The target was a YbgC/YbaW family acyl-CoA thioester hydrolase from Sutterella. Its site consisted of an exposed strand edge and the largely hydrophobic patches around it.

Target sequence: MAHKVFEKPIRVHFSNCDPAGIVFHPQYFVLINELMEDFLEDVAGVGFIEIRRYGVGFPVVSVKTQFTKPSRPSDRLMGQVWVEKIGDKSIRFAFVLKDEAEERLRCVETSVCVKLTSDDQFVSWSIPAEIREALAPYVVESESEFLQIRA

Starting minibinder, 90 residues: GDDDDDDEEELEKFLEKILKLFNKYKGLSPEELFKALKYIFLEYASEKLKEAVKNGGSGVIVEFRIDPEAFKEYFEKFMKRFRKFRRRRR

Structure prediction before any mutation:
């Protein structure tokens, strides 16, 4: 059984690029995190900045990215997001940016669920059931070798 | 074994240390606290990826993991700016 993939068109802007006219590598991180924000909001109702239904956020605690081909201003890419692993408190997101011909990067981000409690304390927290259920269709059936984080 | 499972426990422990920095700030609304959390993590990650890219070549794999000591420096800089913006909004 195949997992769902969240997709959104992404256009590379001049501001994402260095003077040589290609995407400055850390700017891919900006694009990826905007895509992650869209994914979480559209699928699970969780904005990065705002507390909405659950009082939780998903700060990114590790990132591994493989850059494969440069991107240029006005490139029209498809951004893809799914979930490689969902634990009690953590989510490992997978990302691809590509066009019809070639992949530009692969990225894995691990986030940990954080709750602001009623006494205004941030703590790590179990992922709320509604969020887990919303993300479940996007979770791979078995952990893949997509872009393993290794020592 | 040798994969990221061991590192995830360590990353959670590091996150807890960082959360204590945020928890010392009283009088912020829940929205302000989540904004601070998001922006500081993004700024930190962006700077660490910048450093990693400088050492890489074409086709490079780059990686960061949070480090509470390095994060604290970014936290202090951000909170100075954040408090400044709050005062100007009054």
């Amino acid at each position: 059984m195949a997992h769902k993939v969240f997709e959104k068109p992404i256009r590379v802007h001049f501001s994402n690029c260095d003077p040589a006219g290609i995407v400055f590598h850390p700017q891919y991180f900006v694009l990826i995190n905007e895509l992650m924000e869209d994914f979480l909001e559209d699928v699970a109702g969780v904005g990065f900045i705002e507390i909405r239904r659950y009082g939780v956020g998903f700060p990114v605690v590790s990132v591994k990215t493989q850059f494969t081909k440069p991107s240029r201003p006005s490139d029209r890419l498809m951004g893809q997001v799914w979930v490689e692993k969902i634990g009690d408190k953590s989510i490992r997101f997978a990302f691809v940016l590509k066009d019809e011909a070639e992949e530009r990067l692969r990225c894995v981000e691990t986030s940990v669920c954080v709750k602001l409690t009623s006494d205004d304390q941030f703590v790590s927290w179990s992922i709320p059931a509604e969020i887990r259920e919303a993300l479940a269709p996007y979770v791979v059936e078995s952990e893949s070798e997509f872009l393993q984080i290794r020592a | 074994g040798d994969d990221d499972d061991d590192d995830e426990e360590e990353l959670e422990k590091f996150l807890e240390k960082i959360l204590k920095l945020f928890n010392k700030y009283k009088g912020l609304s829940p929205e302000e606290l989540f904004k601070a959390l998001k922006y500081i993590f993004l700024e930190y990650a962006s700077e660490k990826l910048k450093e990693a890219v400088k050492n890489g070549g074409s086709g490079v794999i780059v990686e960061f993991r949070i480090d509470p000591e390095a994060f604290k420096e970014y936290f202090e800089k951000f909170m100075k700016r954040f408090r400044k913006f709050r005062r100007r909004r009054r």

The binder laid two helices across the site and paired a strand with target V61 through F67. All structures and changes in binding were computed, not measured.

## Variant 1: positions 65 and 66

The substitutions were R to K at position 65 and I to L at position 66, where the binder touched target S62 and V61, respectively. Predicted call: no difference. Binder L66 kept the backbone hydrogen bond to target V61, while binder K65 made little contact, suggesting that the arginine was dispensable. The starting design remained the incumbent.

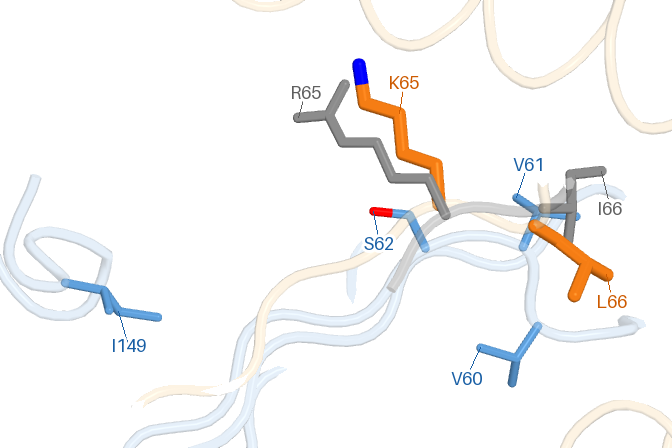
R to K at position 65 and I to L at position 66 near target V61 and S62, with old side chains gray, new ones orange and target residues blue. Each close-up shows one of several predicted models, with close polar atoms joined by dashes; the text goes by what most predictions agree on, which may be fewer bonds.

## Variant 2: positions 34 and 61

F to Y at position 34 altered a ring lying against target I51, V56, G57 and F122; I to T at position 61 replaced a contact with target Q66. The variant was predicted to lose affinity and was dropped. Binder Y34 hydrogen-bonded to the backbone of target G57 but left I51 and F122, and binder T61 shifted to target I149. Either substitution could have cost hydrophobic packing.

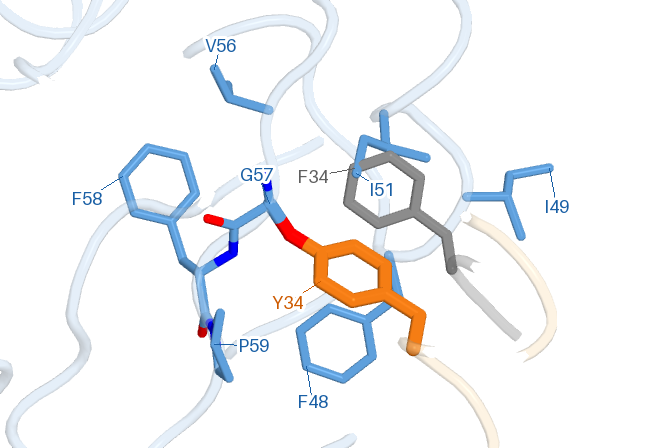
F to Y at position 34, with target I51, G57 and P59.

## Variant 3: positions 45 and 60

A to N at position 45 came with V to K at position 60. The alanine had touched target F29, and the valine had paired with the backbone of target F67. This variant bound about the same in the model and was not kept. Both interactions faded, perhaps offset by a new backbone hydrogen bond from binder G27 to target D120.

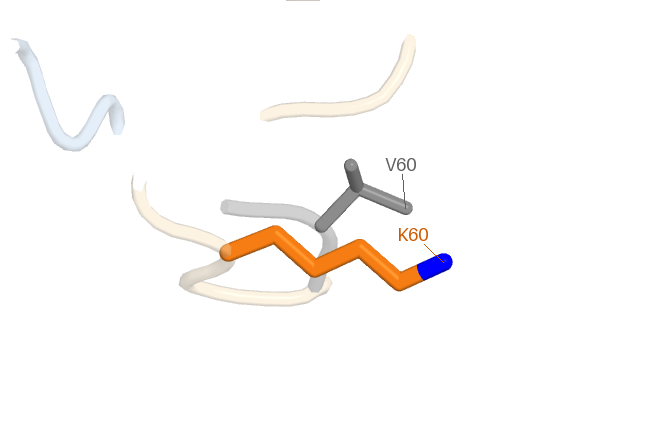
V to K at position 60, with the old binder overlaid on the new pose.

## Variant 4: positions 22, 34 and 37

This variant combined F to M at position 22, F to Y at position 34 and L to Y at position 37. Both phenylalanines had touched target F122, and the leucine had met target P59. Predicted binding was higher, and all three substitutions passed into the new incumbent.

Those contacts survived, while binder Y34 and Y37 added hydrogen bonds to the backbones of target F58 and V60, respectively. Tyrosine plausibly suited this patch because its ring can cover nonpolar surface while its hydroxyl reaches exposed backbone. No substitution was isolated, and binder Y34 had made different contacts in variant 2, so its value probably depended on its neighbors.

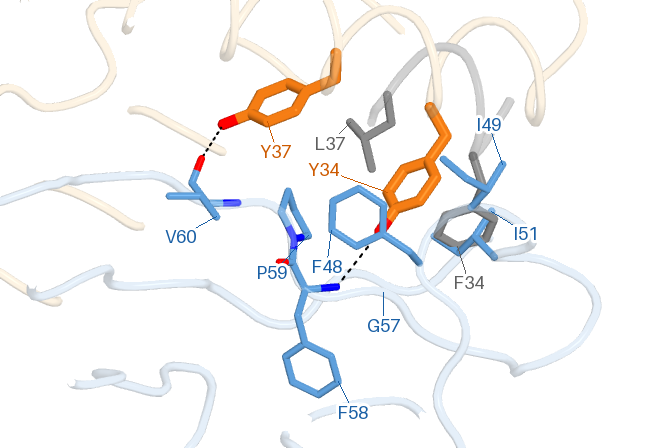
F to Y at position 34 and L to Y at position 37, beside target F58, P59 and V60.

## Variant 5: positions 11, 41 and 60

L to P at position 11 and F to M at position 41 replaced two contacts with target V61; V to L at position 60 fell opposite target F67. Together they seemed to leave predicted affinity intact, and the incumbent stayed. Binder P11 met target S90 and T110, binder M41 made only glancing contact, and binder L60 leaned against target F67. The new packing may have balanced the losses, which included two salt bridges from the first helix.

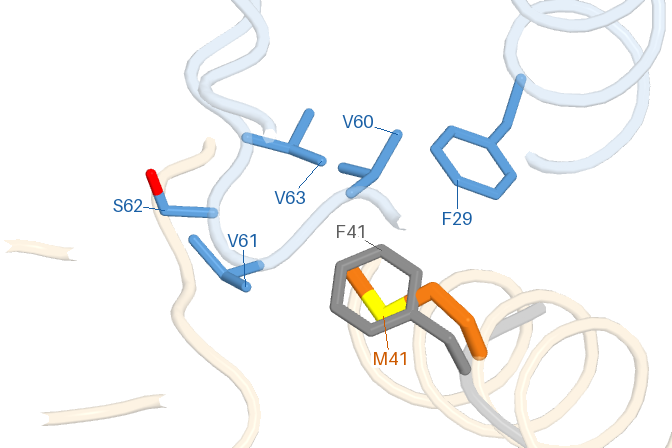
F to M at position 41, with target F29, V60, V61 and V63.

## Variant 6: positions 11 and 62

L to V at position 11 shortened a side chain touching target V61 and S62; V to I at position 62 enlarged one touching target F67. Put simply, the binder was expected to stick just as before, and neither was kept. Contacts with target V61 and F67 persisted, consistent with both positions tolerating similar aliphatic residues.

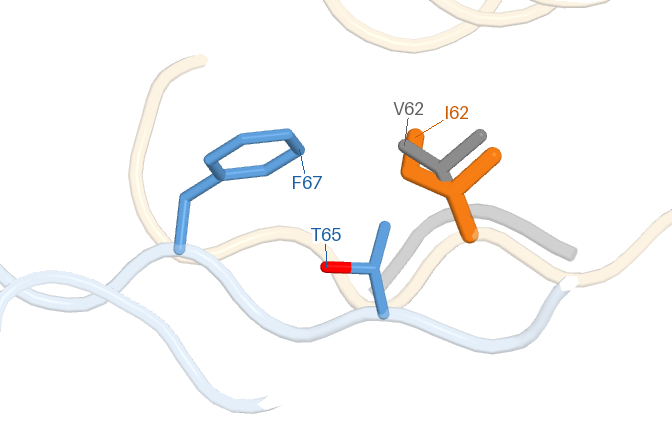
V to I at position 62, with target T65 and F67.

## Variant 7: positions 23, 59 and 63

The substitutions were N to K at position 23, G to A at position 59 and E to K at position 63. The original residues had bonded to the backbones of target F122 and F67 and formed a salt bridge with target K64, respectively. Predicted call: worse, so the incumbent stayed. All three interactions disappeared, although binder K23 found the backbone of target Q121. Repulsion between binder K63 and target K64 may have added to the cost.

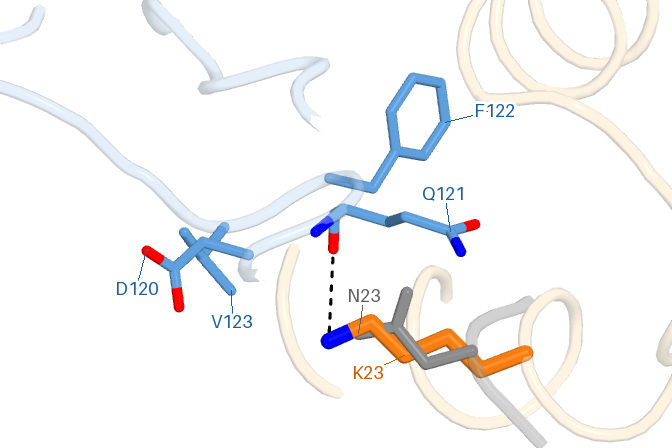
N to K at position 23, with target Q121 and F122.

## Variant 8: positions 35 and 53

K to Q at position 35 and V to F at position 53 changed residues touching target I49 and H25, respectively. The variant was predicted to match the incumbent's affinity and was set aside. Both contacts remained, and binder F53 also reached target F67, but packing lost elsewhere along the second helix may have canceled any benefit.

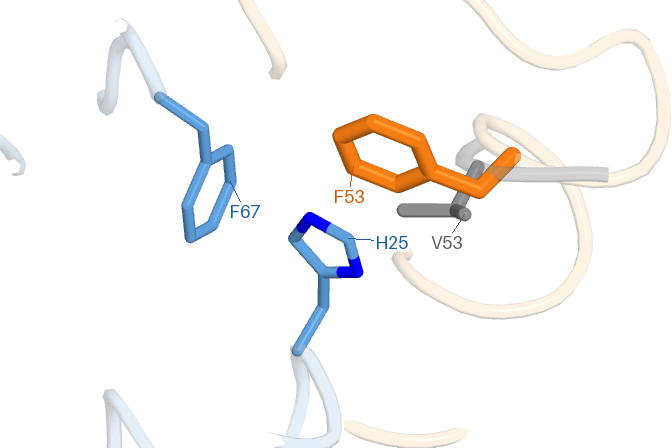
V to F at position 53, with target H25 and F67.

## Variant 9: positions 23 and 61

N to D at position 23 replaced the amide bonded to the backbone of target F122; I to L at position 61 reshaped a contact with target Q66 and I149. This variant bound far worse in the model and was discarded. Binder L61 kept both partners, whereas binder D23 lost the hydrogen bond and nearby L19 lost target V114 and V123. Aspartate's inability to donate a side-chain hydrogen bond was a plausible cause, though not tested alone.

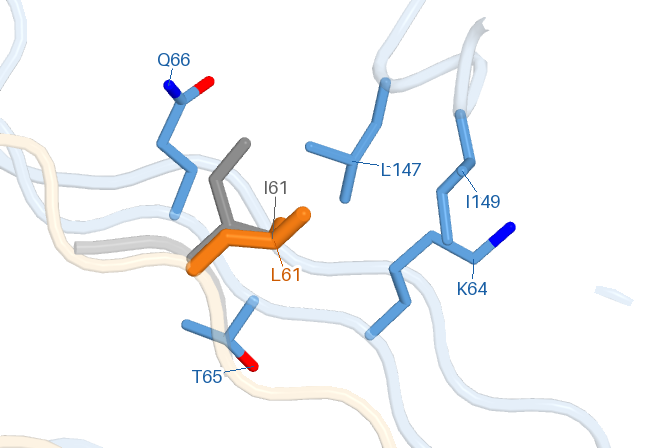
I to L at position 61, with target Q66 and I149.

## Variant 10: positions 12, 38 and 41

E to R at position 12, K to N at position 38 and F to Y at position 41 came together. The old residues' target partners included K89, F48 and V60, respectively. Computed binding was steady, and the incumbent stayed. Binder R12 put a like charge beside target K89, binder N38 lost a hydrogen bond, and binder Y41 retained only target V60. The contacts did not explain this tolerance.

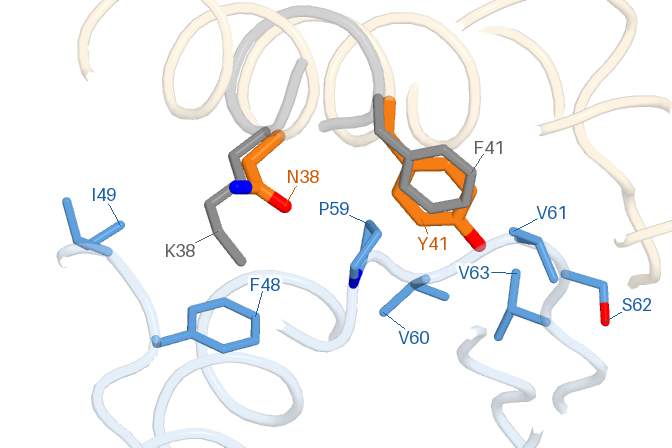
K to N at position 38 and F to Y at position 41, near target F48, P59 and V60.

## Variant 11: positions 5 and 49

D to W at position 5 replaced a salt-bridge partner of target K85; L to Y at position 49 changed a residue against target P26, F29 and F67. The pair appeared to leave predicted affinity unchanged and was not kept. Binder W5 met target V63 and K64, and binder Y49 hydrogen-bonded to target T65. These gains may only have compensated for the disrupted salt bridges.

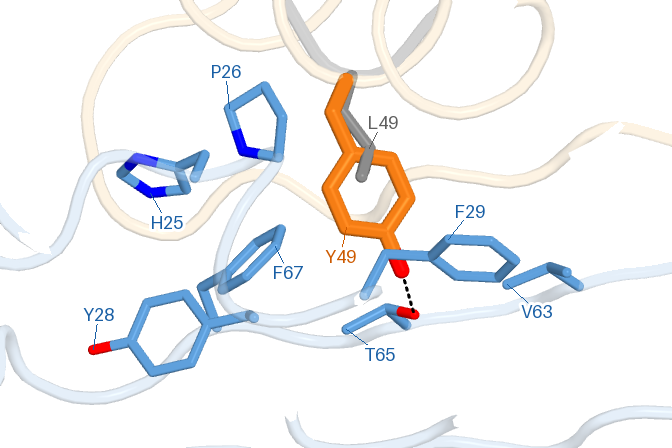
L to Y at position 49, with target P26, F29, T65 and F67.

## Variant 12: positions 11 and 22

L to H at position 11 and M to Y at position 22 changed contacts with target V61 and F122, respectively. Put simply, the binder was expected to stick far less tightly, and both were dropped. Binder H11 stayed against target V61, but binder Y22 scarcely reached target F122, and binder Y34 lost it too. Disturbed packing there, or a polar histidine on nonpolar surface, could have been responsible.

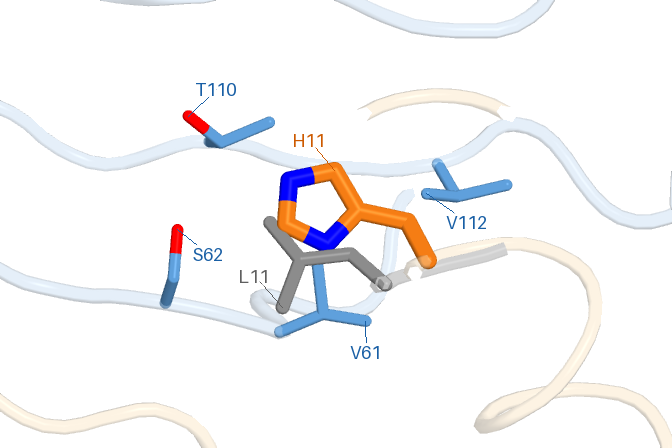
L to H at position 11, with target V61 and T110.

## Variant 13: positions 4, 23 and 37

The substitutions were D to W at position 4, N to Y at position 23 and Y to T at position 37. The aspartate had paired with target R92, and the others had bonded to the backbones of target F122 and V60. Predicted call: far worse, so none was kept. Binder W4 moved to target S62, binder Y23 preserved its hydrogen bond, and binder T37 made no stable contact. Losing the tyrosine at position 37 probably contributed, as might the lost salt bridges.

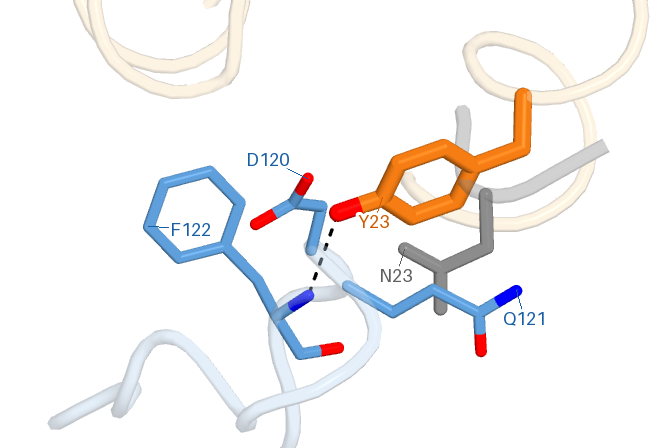
N to Y at position 23, with target D120, Q121 and F122.

## Variant 14: positions 58 and 62

S to E at position 58 changed a loop residue that only grazed target T68; V to F at position 62 enlarged a strand residue touching target F67. The variant was predicted to gain affinity and became the incumbent. Binder E58 formed a salt bridge with target K69, while binder F62 reached target F29 and kept its backbone pairing with target T65. Charge complementarity, aromatic packing or both could have supplied the gain.

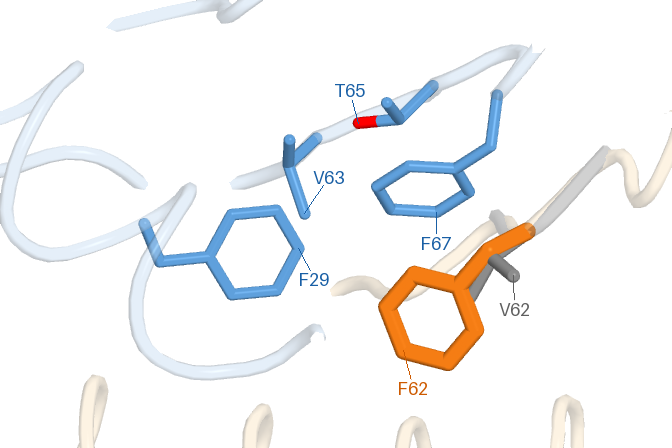
V to F at position 62, with target F29, T65 and F67.

## Variant 15: positions 15, 37 and 63

L to F at position 15, Y to F at position 37 and E to A at position 63 changed residues whose target partners included V112, V60 and K64, respectively. This variant bound far worse in the model and was discarded. Binder F15 gained contacts and binder A63 still touched target K64, but binder F37 lacked the hydroxyl that had bonded to target V60. That loss was a plausible cause, although salt bridges to target K85 also disappeared.

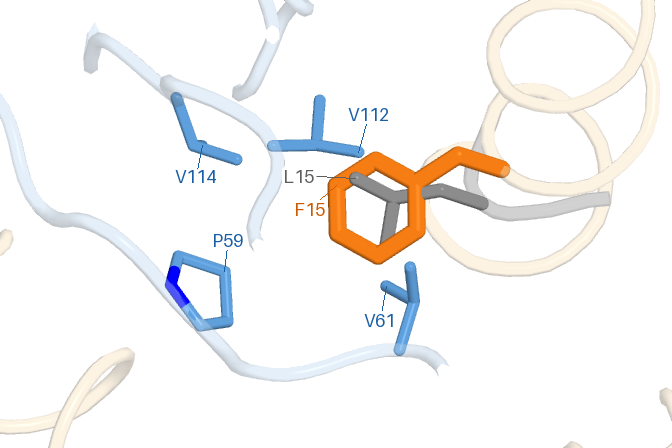
L to F at position 15, with target P59, V61, V112 and V114.

## What the predictions favored

Variant 14 was the best design, with far better predicted binding than the start. It carried binder M22, Y34, Y37, E58 and F62.

Final sequence: GDDDDDDEEELEKFLEKILKLMNKYKGLSPEELYKAYKYIFLEYASEKLKEAVKNGGEGVIFEFRIDPEAFKEYFEKFMKRFRKFRRRRR

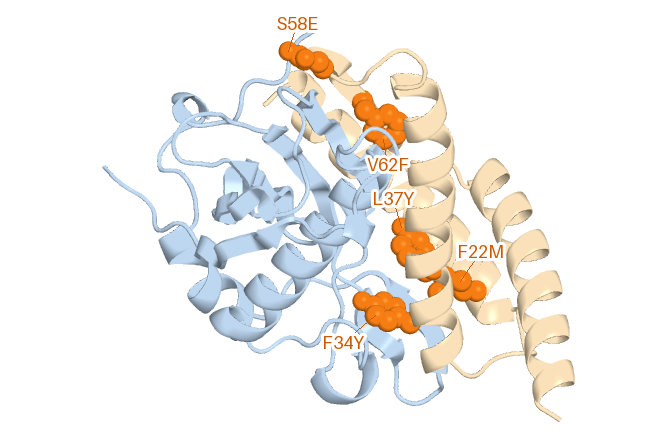
The final complex, with the target pale blue, the binder pale orange and side chains that differ from the start as orange spheres.

The predictions favored a binder strand paired along target V61 through F67, with an aromatic residue at position 62 facing target F29 and an acidic one at position 58 facing target K69. On the helices, they favored tyrosines at positions 34 and 37 bonded to the target backbone, together with methionine at position 22 against target F122. Each set helped as a group. Aliphatic binder residues at positions 11, 15 and 19 covered target V61, V112 and V114, and binder N23 held the backbone of target F122.

The predictions argued against replacing binder N23, Y37, I61 or E63, or combining binder H11 with Y22, although all that evidence came from combined substitutions. Binder positions 41, 45, 49, 53 and 60 tolerated the changes tried, and extra contacts alone did not reliably raise predicted affinity.